# Shaping a nanobody against an HPr family phosphocarrier protein

An arginine, long and positively charged, stood among the small and hydrophobic side chains of a helical surface on the target, an HPr family phosphocarrier protein from Caproiciproducens. A nanobody (VHH) designed against this surface was mutated stepwise, and each candidate was compared with the incumbent, the best design so far. All structures and binding changes came from computational prediction, and none was measured.

Target sequence: MVQVRVMDRNGLHARPASRIAGIALAHPGAVYLEKDGVRCNAKKVMEIMGFNFIYGDLVSVIAPGRSGDQVEKSIGSVIMSSEDH

Starting nanobody: QVQLVETGGGLVQAGGSLRLSCVASGGTSGIHAVGWFRQAPGKERDFVAGIAFYGGPTYYQDSVKGRFTISRDNAKNTVYLQMNSLKPEDTAVYYCKAYVLEAGPYSEFYEVWGRGTLVTVSS

Predicted structure:
Amino acid sequence: MVQVRVMDRNGLHARPASRIAGIALAHPGAVYLEKDGVRCNAKKVMEIMGFNFIYGDLVSVIAPGRSGDQVEKSIGSVIMSSEDH
Amino acid sequence: QVQLVETGGGLVQAGGSLRLSCVASGGTSGIHAVGWFRQAPGKERDFVAGIAFYGGPTYYQDSVKGRFTISRDNAKNTVYLQMNSLKPEDTAVYYCKAYVLEAGPYSEFYEVWGRGTLVTVSS
Repeated sequence: MVQVRVMDRNGLHARPASRIAGIALAHPGAVYLEKDGVRCNAKKVMEIMGFNFIYGDLVSVIAPGRSGDQVEKSIGSVIMSSEDH
Repeated sequence: QVQLVETGGGLVQAGGSLRLSCVASGGTSGIHAVGWFRQAPGKERDFVAGIAFYGGPTYYQDSVKGRFTISRDNAKNTVYLQMNSLKPEDTAVYYCKAYVLEAGPYSEFYEVWGRGTLVTVSS
């Protein structure tokens, strides 16, 4: 599990959501994003966008099973990225 | 719509190598990930390797780690699977699959499969 803050001031909008979903889809196992004890499927871009992840949110990236820590770190890096400046 | 064509399959002896190509056409800017899958006779289609297009992270089924390498050439819209140290149990039809997220007023998600290419590894 990796826990990170949303650093894009526009939240996880279409561009970061698409990047997250693409990374998750390349991984064979399950991948979730979790906020306030509620999960969404990181392989579904529409779920990520509908979950309303906003700037400053503390988000857990959860990929159970083998090699999950690599996908957790990759997605965590996207969540922490800002396209401002 | 995105279309995929696999090439590079054939007959090879155990210990040999092959490189598969997955050539994408038709609106390829929406592709966010590509995976290679294989189906042996009488079995389900199984994941082999995947590559995400943002940042380029790769993932492998345990049985192929260290022997297979997935890679991408953006200029040619091609994803490769380099298969080394081939074994008879690698014999299968190999398929590529693309995950597409199209930008626009109505964002669309879809998956597309190639037609497959046969790899036969003899003892």

Residues are numbered sequentially along each chain, without an antibody numbering scheme. In the starting model, the nanobody's second complementarity-determining region (CDR2) lay across target Arg19, Ile23 and their neighbours. CDR1 met target Ser18 and Ala26, CDR3 covered target Leu25 and Val45, and framework Asp62 formed a salt bridge with target Arg66.

## 1. Glycine 50 to arginine

Mutating glycine 50 to arginine in CDR2 was predicted to be strongly deleterious. The glycine had grazed target Ala26, whereas the arginine candidate could not be placed reliably on the target. There was probably too little room for a long, charged side chain.

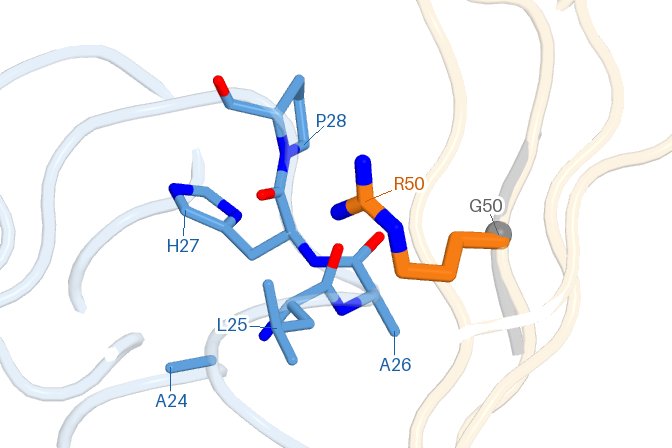
Glycine 50 to arginine, overlaid on the earlier pose near target Leu25, Ala26 and His27, with the old residue gray, the new orange and the target's residues blue. These views use one predicted model apiece and draw its polar contacts as dashes; the description keeps to bonds found in a majority of the models.

## 2. Tyrosine 54 to isoleucine

With tyrosine 54 changed to isoleucine, the nanobody was predicted to bind much worse. This CDR2 tyrosine had rested against target Arg19 and Val78, and no dependable binding arrangement emerged for its replacement. A flat ring can lie along an arginine side chain, a fit that the shorter, branched isoleucine may have been unable to reproduce.

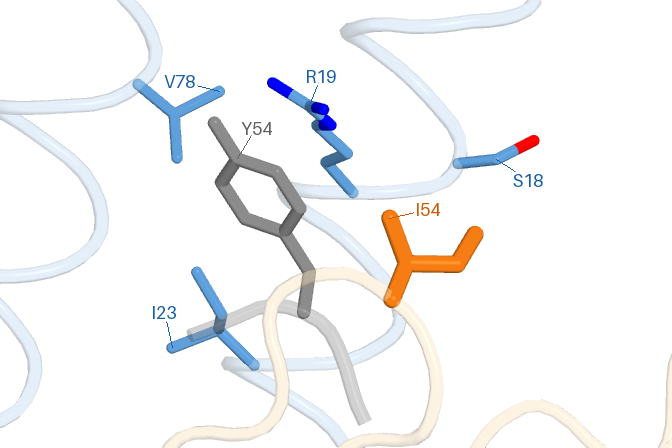
Tyrosine 54 to isoleucine, beside target Arg19, Ile23 and Val78.

## 3. Alanine 103 to valine

Alanine 103 to valine, in CDR3, was computed to be favorable. The alanine had made no lasting contact, while valine packed against target Ala14. Its extra methyl groups plausibly bridged a small gap between nonpolar surfaces. This candidate became the incumbent.

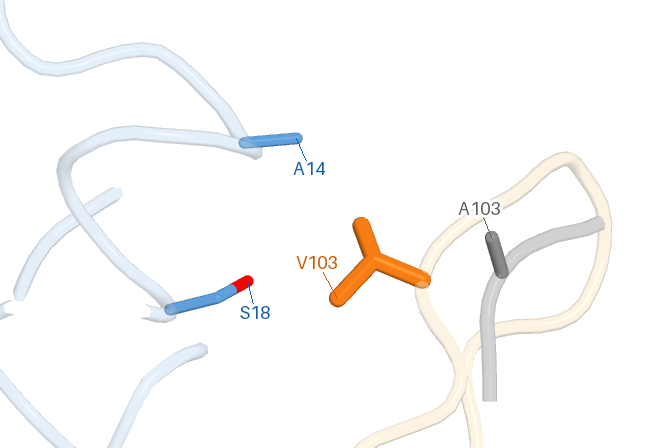
Alanine 103 to valine, with target Ala14 and Ser18.

## 4. Tyrosine 54 to phenylalanine

Changing tyrosine 54 to phenylalanine was predicted to impair binding severely. Only a hydroxyl group was removed, yet the complex became uncertain. The tyrosine's packing against target Arg19 and Val78 did not by itself explain such sensitivity.

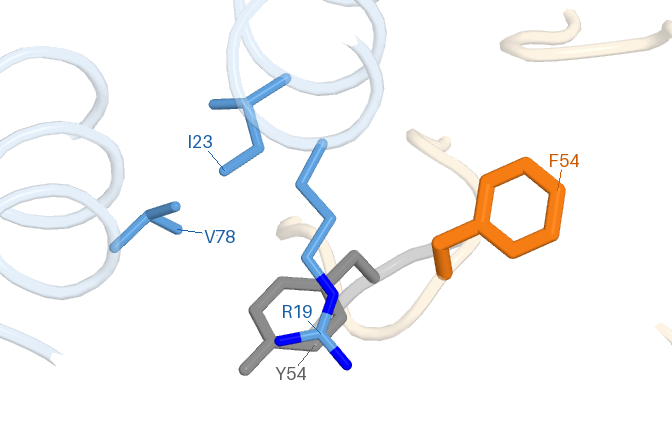
Tyrosine 54 to phenylalanine, near target Arg19, Ile23 and Val78.

## 5. Mutations at positions 55, 106 and 107

This candidate combined glycine 55 to leucine, tyrosine 106 to serine and serine 107 to isoleucine, and the modelled interface improved. In CDR2, Leu55 brushed target Ser77 and Val78, where glycine had made no stable contact. In CDR3, neither residue at 106 engaged the target consistently, but Ile107 packed against target Met46 and Met49, where serine had only skimmed Met46.

Isoleucine suits flexible, nonpolar methionines, although this comparison could not apportion the credit. All three mutations were carried forward.

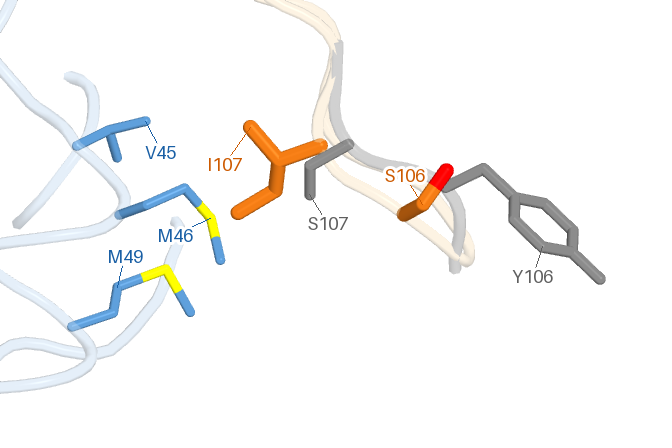
Serine 107 to isoleucine and tyrosine 106 to serine, with target Val45, Met46 and Met49.

## 6. Mutations at positions 54, 58 and 107

Tyrosine 54 to aspartate, threonine 58 to leucine and isoleucine 107 to asparagine were together computed to be highly unfavorable. In the incumbent, Tyr54 had lain against target Arg19 and Val78, the Thr58 backbone had hydrogen-bonded to target Gln70, and Ile107 had met the target methionines. The candidate had no reliable placement, perhaps because polar groups had replaced side chains suited to packing.

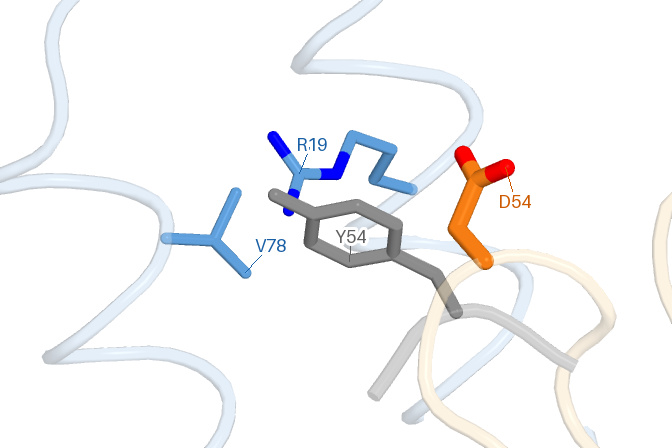
Tyrosine 54 to aspartate, beside target Arg19 and Val78.

## 7. Alanine 52 to serine

The modelled interface deteriorated sharply on mutation of alanine 52 to serine. The CDR2 alanine had sat against target Ile23, and with serine the docking was unresolved. Burying a hydroxyl against hydrocarbon, without a hydrogen-bond partner, was a likely cost.

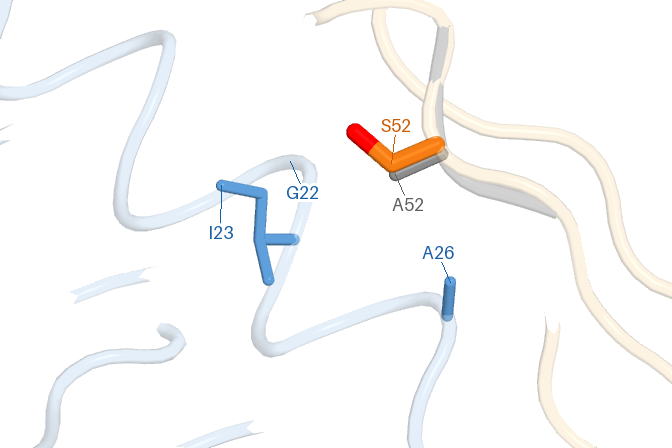
Alanine 52 to serine, with target Gly22, Ile23 and Ala26.

## 8. Tyrosine 54 to tryptophan

Tyrosine 54 to tryptophan was predicted to be strongly deleterious. The larger ring still lay against target Arg19 but lost the contact with target Val78. Together with the earlier substitutions, this suggested that the site favored tyrosine's particular shape and polar tip.

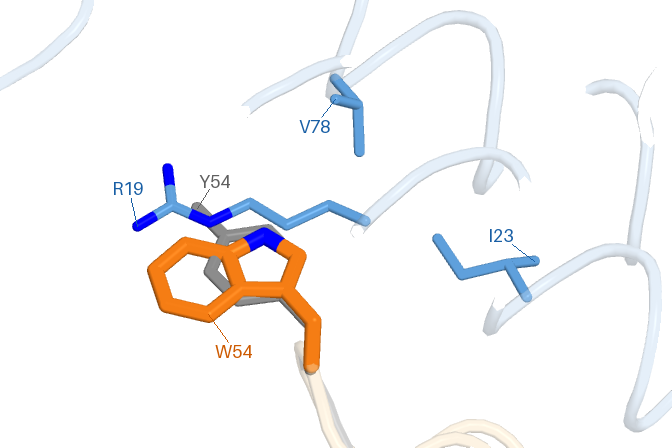
Tyrosine 54 to tryptophan, near target Arg19, Ile23 and Val78.

## 9. Mutations at positions 55, 57 and 103

A candidate carrying leucine 55 to proline, proline 57 to lysine and valine 103 to proline was predicted to bind far worse. In the incumbent, Pro57 had packed against target Ile23, while Leu55 lightly touched target Ser77 and Val78, and Val103 by now only grazed target Ala14 and Ser18. No trustworthy complex emerged. The new prolines may have distorted their loops, or lysine may have been a poor neighbour for the target isoleucine.

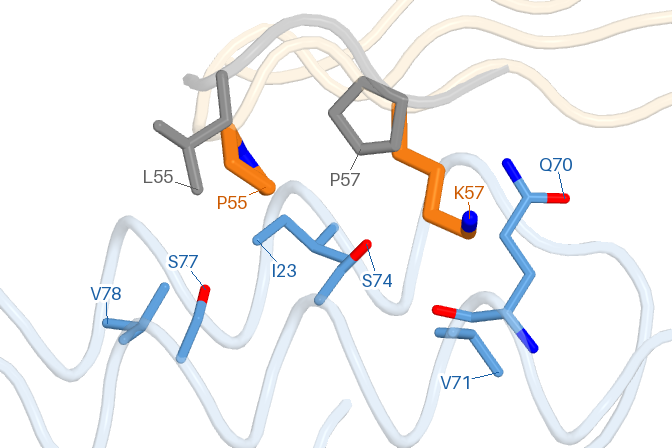
Proline 57 to lysine and leucine 55 to proline, overlaid on the earlier pose near target Ile23, Ser74, Ser77 and Val78.

## 10. Mutations at positions 51, 54 and 103

Combining isoleucine 51 to threonine, tyrosine 54 to phenylalanine and valine 103 to asparagine was predicted to impair binding greatly. Thr51 kept a marginal contact with target Ala26, and Phe54 still packed against target Arg19 and Val78, but Asn103 lost its light hold on the target. Nanobody Thr58 and Tyr59 also parted from target Gln70. The result agreed with the earlier phenylalanine candidate, though no single mutation could be blamed here.

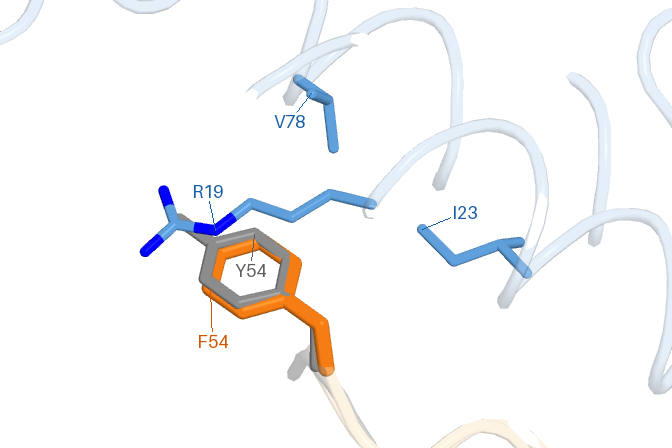
Tyrosine 54 to phenylalanine, with target Arg19, Ile23 and Val78.

## 11. Mutations at positions 51, 59 and 99

Isoleucine 51 to leucine, tyrosine 59 to isoleucine and tyrosine 99 to leucine were jointly computed to be unfavorable. Leu51 still grazed target Ala26, and Leu99 in CDR3 still covered target Leu25. Ile59 retained target Ala26, His27 and Val71 but no longer reached Gln70, which also lost its hydrogen bond to nanobody Thr58.

Elsewhere, nanobody Tyr54 gained a hydrogen bond to target Arg19, CDR3 packing shifted, and nanobody His32 stopped packing against target Ser18. The new contacts apparently did not offset the losses.

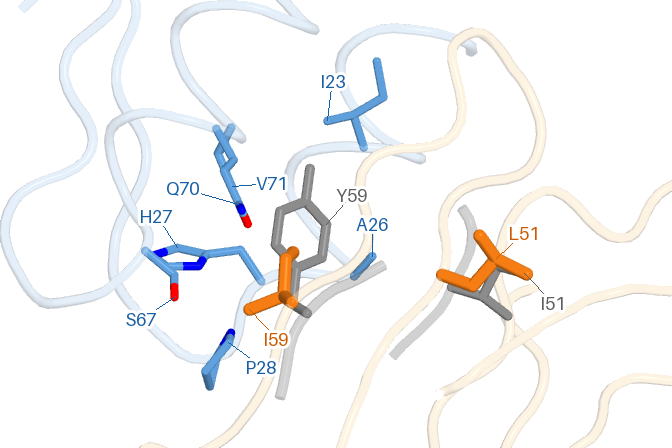
Tyrosine 59 to isoleucine and isoleucine 51 to leucine, near target Ala26, His27, Gln70 and Val71.

## 12. Tyrosine 59 to leucine

Mutating tyrosine 59 to leucine made the modelled interface deteriorate severely. The CDR2 tyrosine had spanned target Ala26, His27, Gln70 and Val71, and with leucine the nanobody's position became uncertain. Like isoleucine, leucine probably lacked the reach and flat surface to cover this patch.

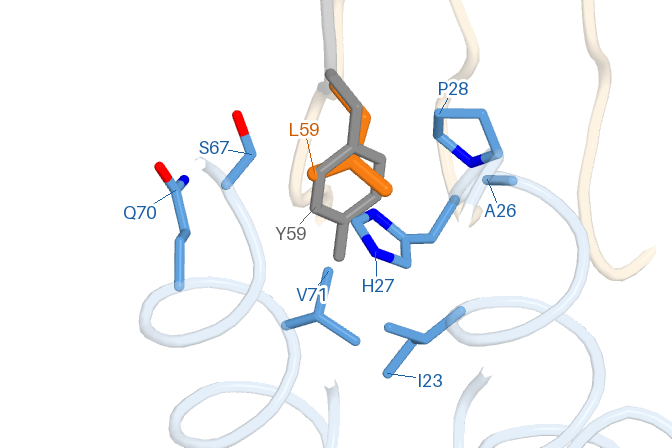
Tyrosine 59 to leucine, beside target Ala26, His27, Gln70 and Val71.

## 13. Leucine 55 to glycine

Reverting leucine 55 to glycine was predicted to be deleterious. The light contacts with target Ser77 and Val78 disappeared. This reversal isolated one mutation from candidate 5 and indicated that leucine contributed, perhaps through those contacts or by making the loop less flexible.

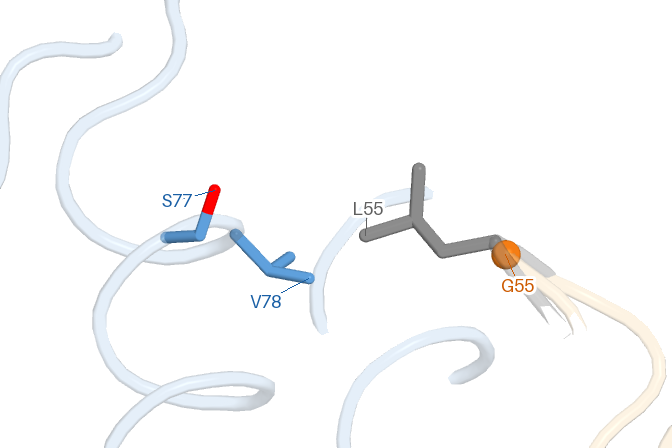
Leucine 55 to glycine, with target Ser77 and Val78.

## 14. Histidine 32 to arginine

With histidine 32 mutated to arginine in CDR1, the candidate was predicted to bind worse. Histidine had both packed against and hydrogen-bonded to target Ser18, whereas arginine merely skimmed target Ser18 and Gly22. The compact ring seemed the better match for this close approach.

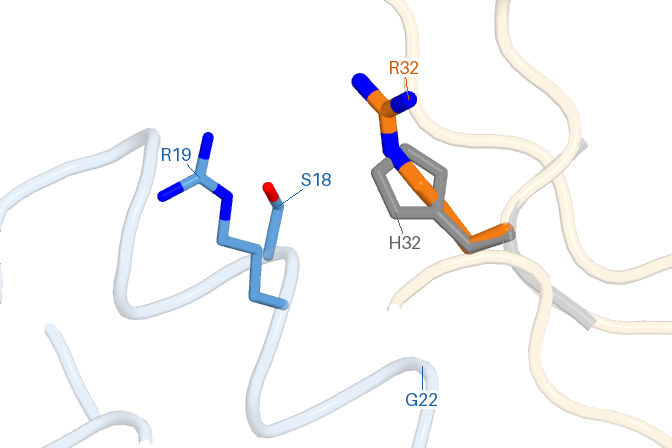
Histidine 32 to arginine, near target Ser18, Arg19 and Gly22.

## 15. Alanine 33 to valine

Alanine 33 to valine, also in CDR1, was computed to be highly unfavorable. The alanine had nestled against target Ala26, and valine yielded no convincing complex. The substitution that had found room at position 103 probably crowded a contact that was already snug.

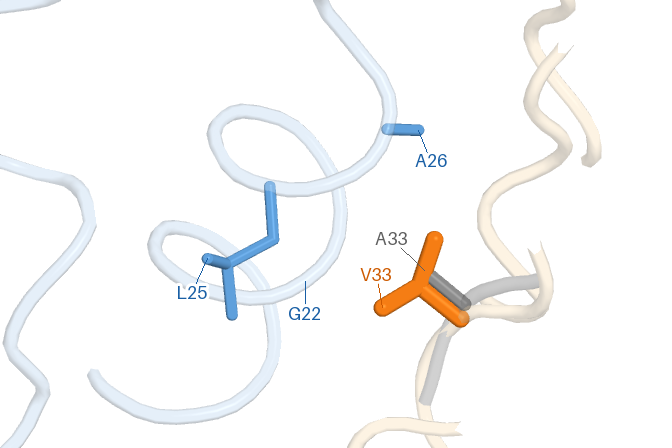
Alanine 33 to valine, with target Gly22, Leu25 and Ala26.

## 16. Glutamate 111 to glycine

Changing glutamate 111 to glycine in CDR3 was predicted to improve binding. Neither residue made a persistent target contact, but other contacts shifted. Nanobody Phe109 gained packing against target Ala21 and Gly22, and Ile107 moved from target Met46 to Val45. Nanobody His32 and Leu101 lost their packing against target Ser18 and Val45, respectively. Glycine may have let the loop settle differently, and the mutation was kept.

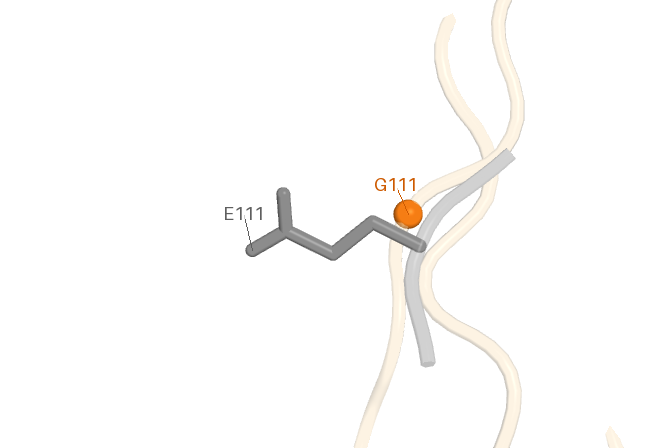
Glutamate 111 to glycine, with no target residue near enough to be drawn.

## The final design and what the target favored

The last candidate was the best overall and was predicted to bind far better than the starting nanobody. It carried glycine 55 to leucine, alanine 103 to valine, tyrosine 106 to serine, serine 107 to isoleucine and glutamate 111 to glycine.

Final nanobody: QVQLVETGGGLVQAGGSLRLSCVASGGTSGIHAVGWFRQAPGKERDFVAGIAFYLGPTYYQDSVKGRFTISRDNAKNTVYLQMNSLKPEDTAVYYCKAYVLEVGPSIEFYGVWGRGTLVTVSS

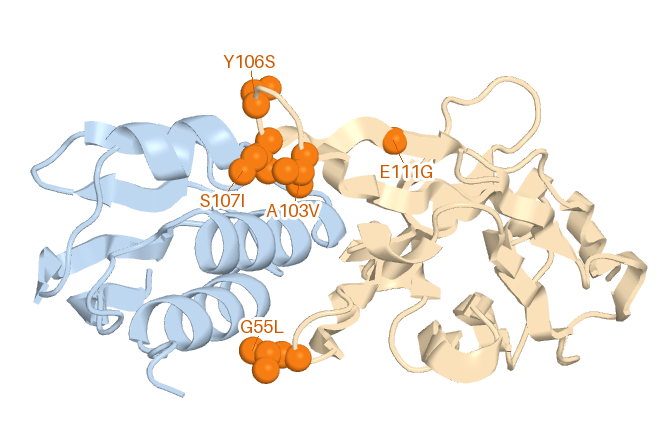
The final complex, with the target pale blue, the nanobody pale orange and the side chains that differ from the start as orange spheres.

The predictions favored an interface built around the CDR2 tyrosines, with Tyr54 on target Arg19 and Val78, and Tyr59 across target Ala26, His27, Gln70 and Val71. Facing target Ile23 and Ala26, they favored the small nanobody residues Ala33, Gly50 and Ala52, and at position 32 they preferred histidine to arginine. Supporting contacts included nanobody Phe47 on target Pro28, Pro57 on target Ile23, Tyr99 on target Leu25, and the Asp62 salt bridge to target Arg66.

The predicted gains lay around this core: hydrophobic side chains at nanobody positions 55 and 103, glycine at 111, and possibly isoleucine at 107, whose effect was never isolated. The predictions argued against replacing either CDR2 tyrosine, even with another aromatic residue at 54, against adding bulk opposite target Ala26, and against placing polar groups on target Ile23.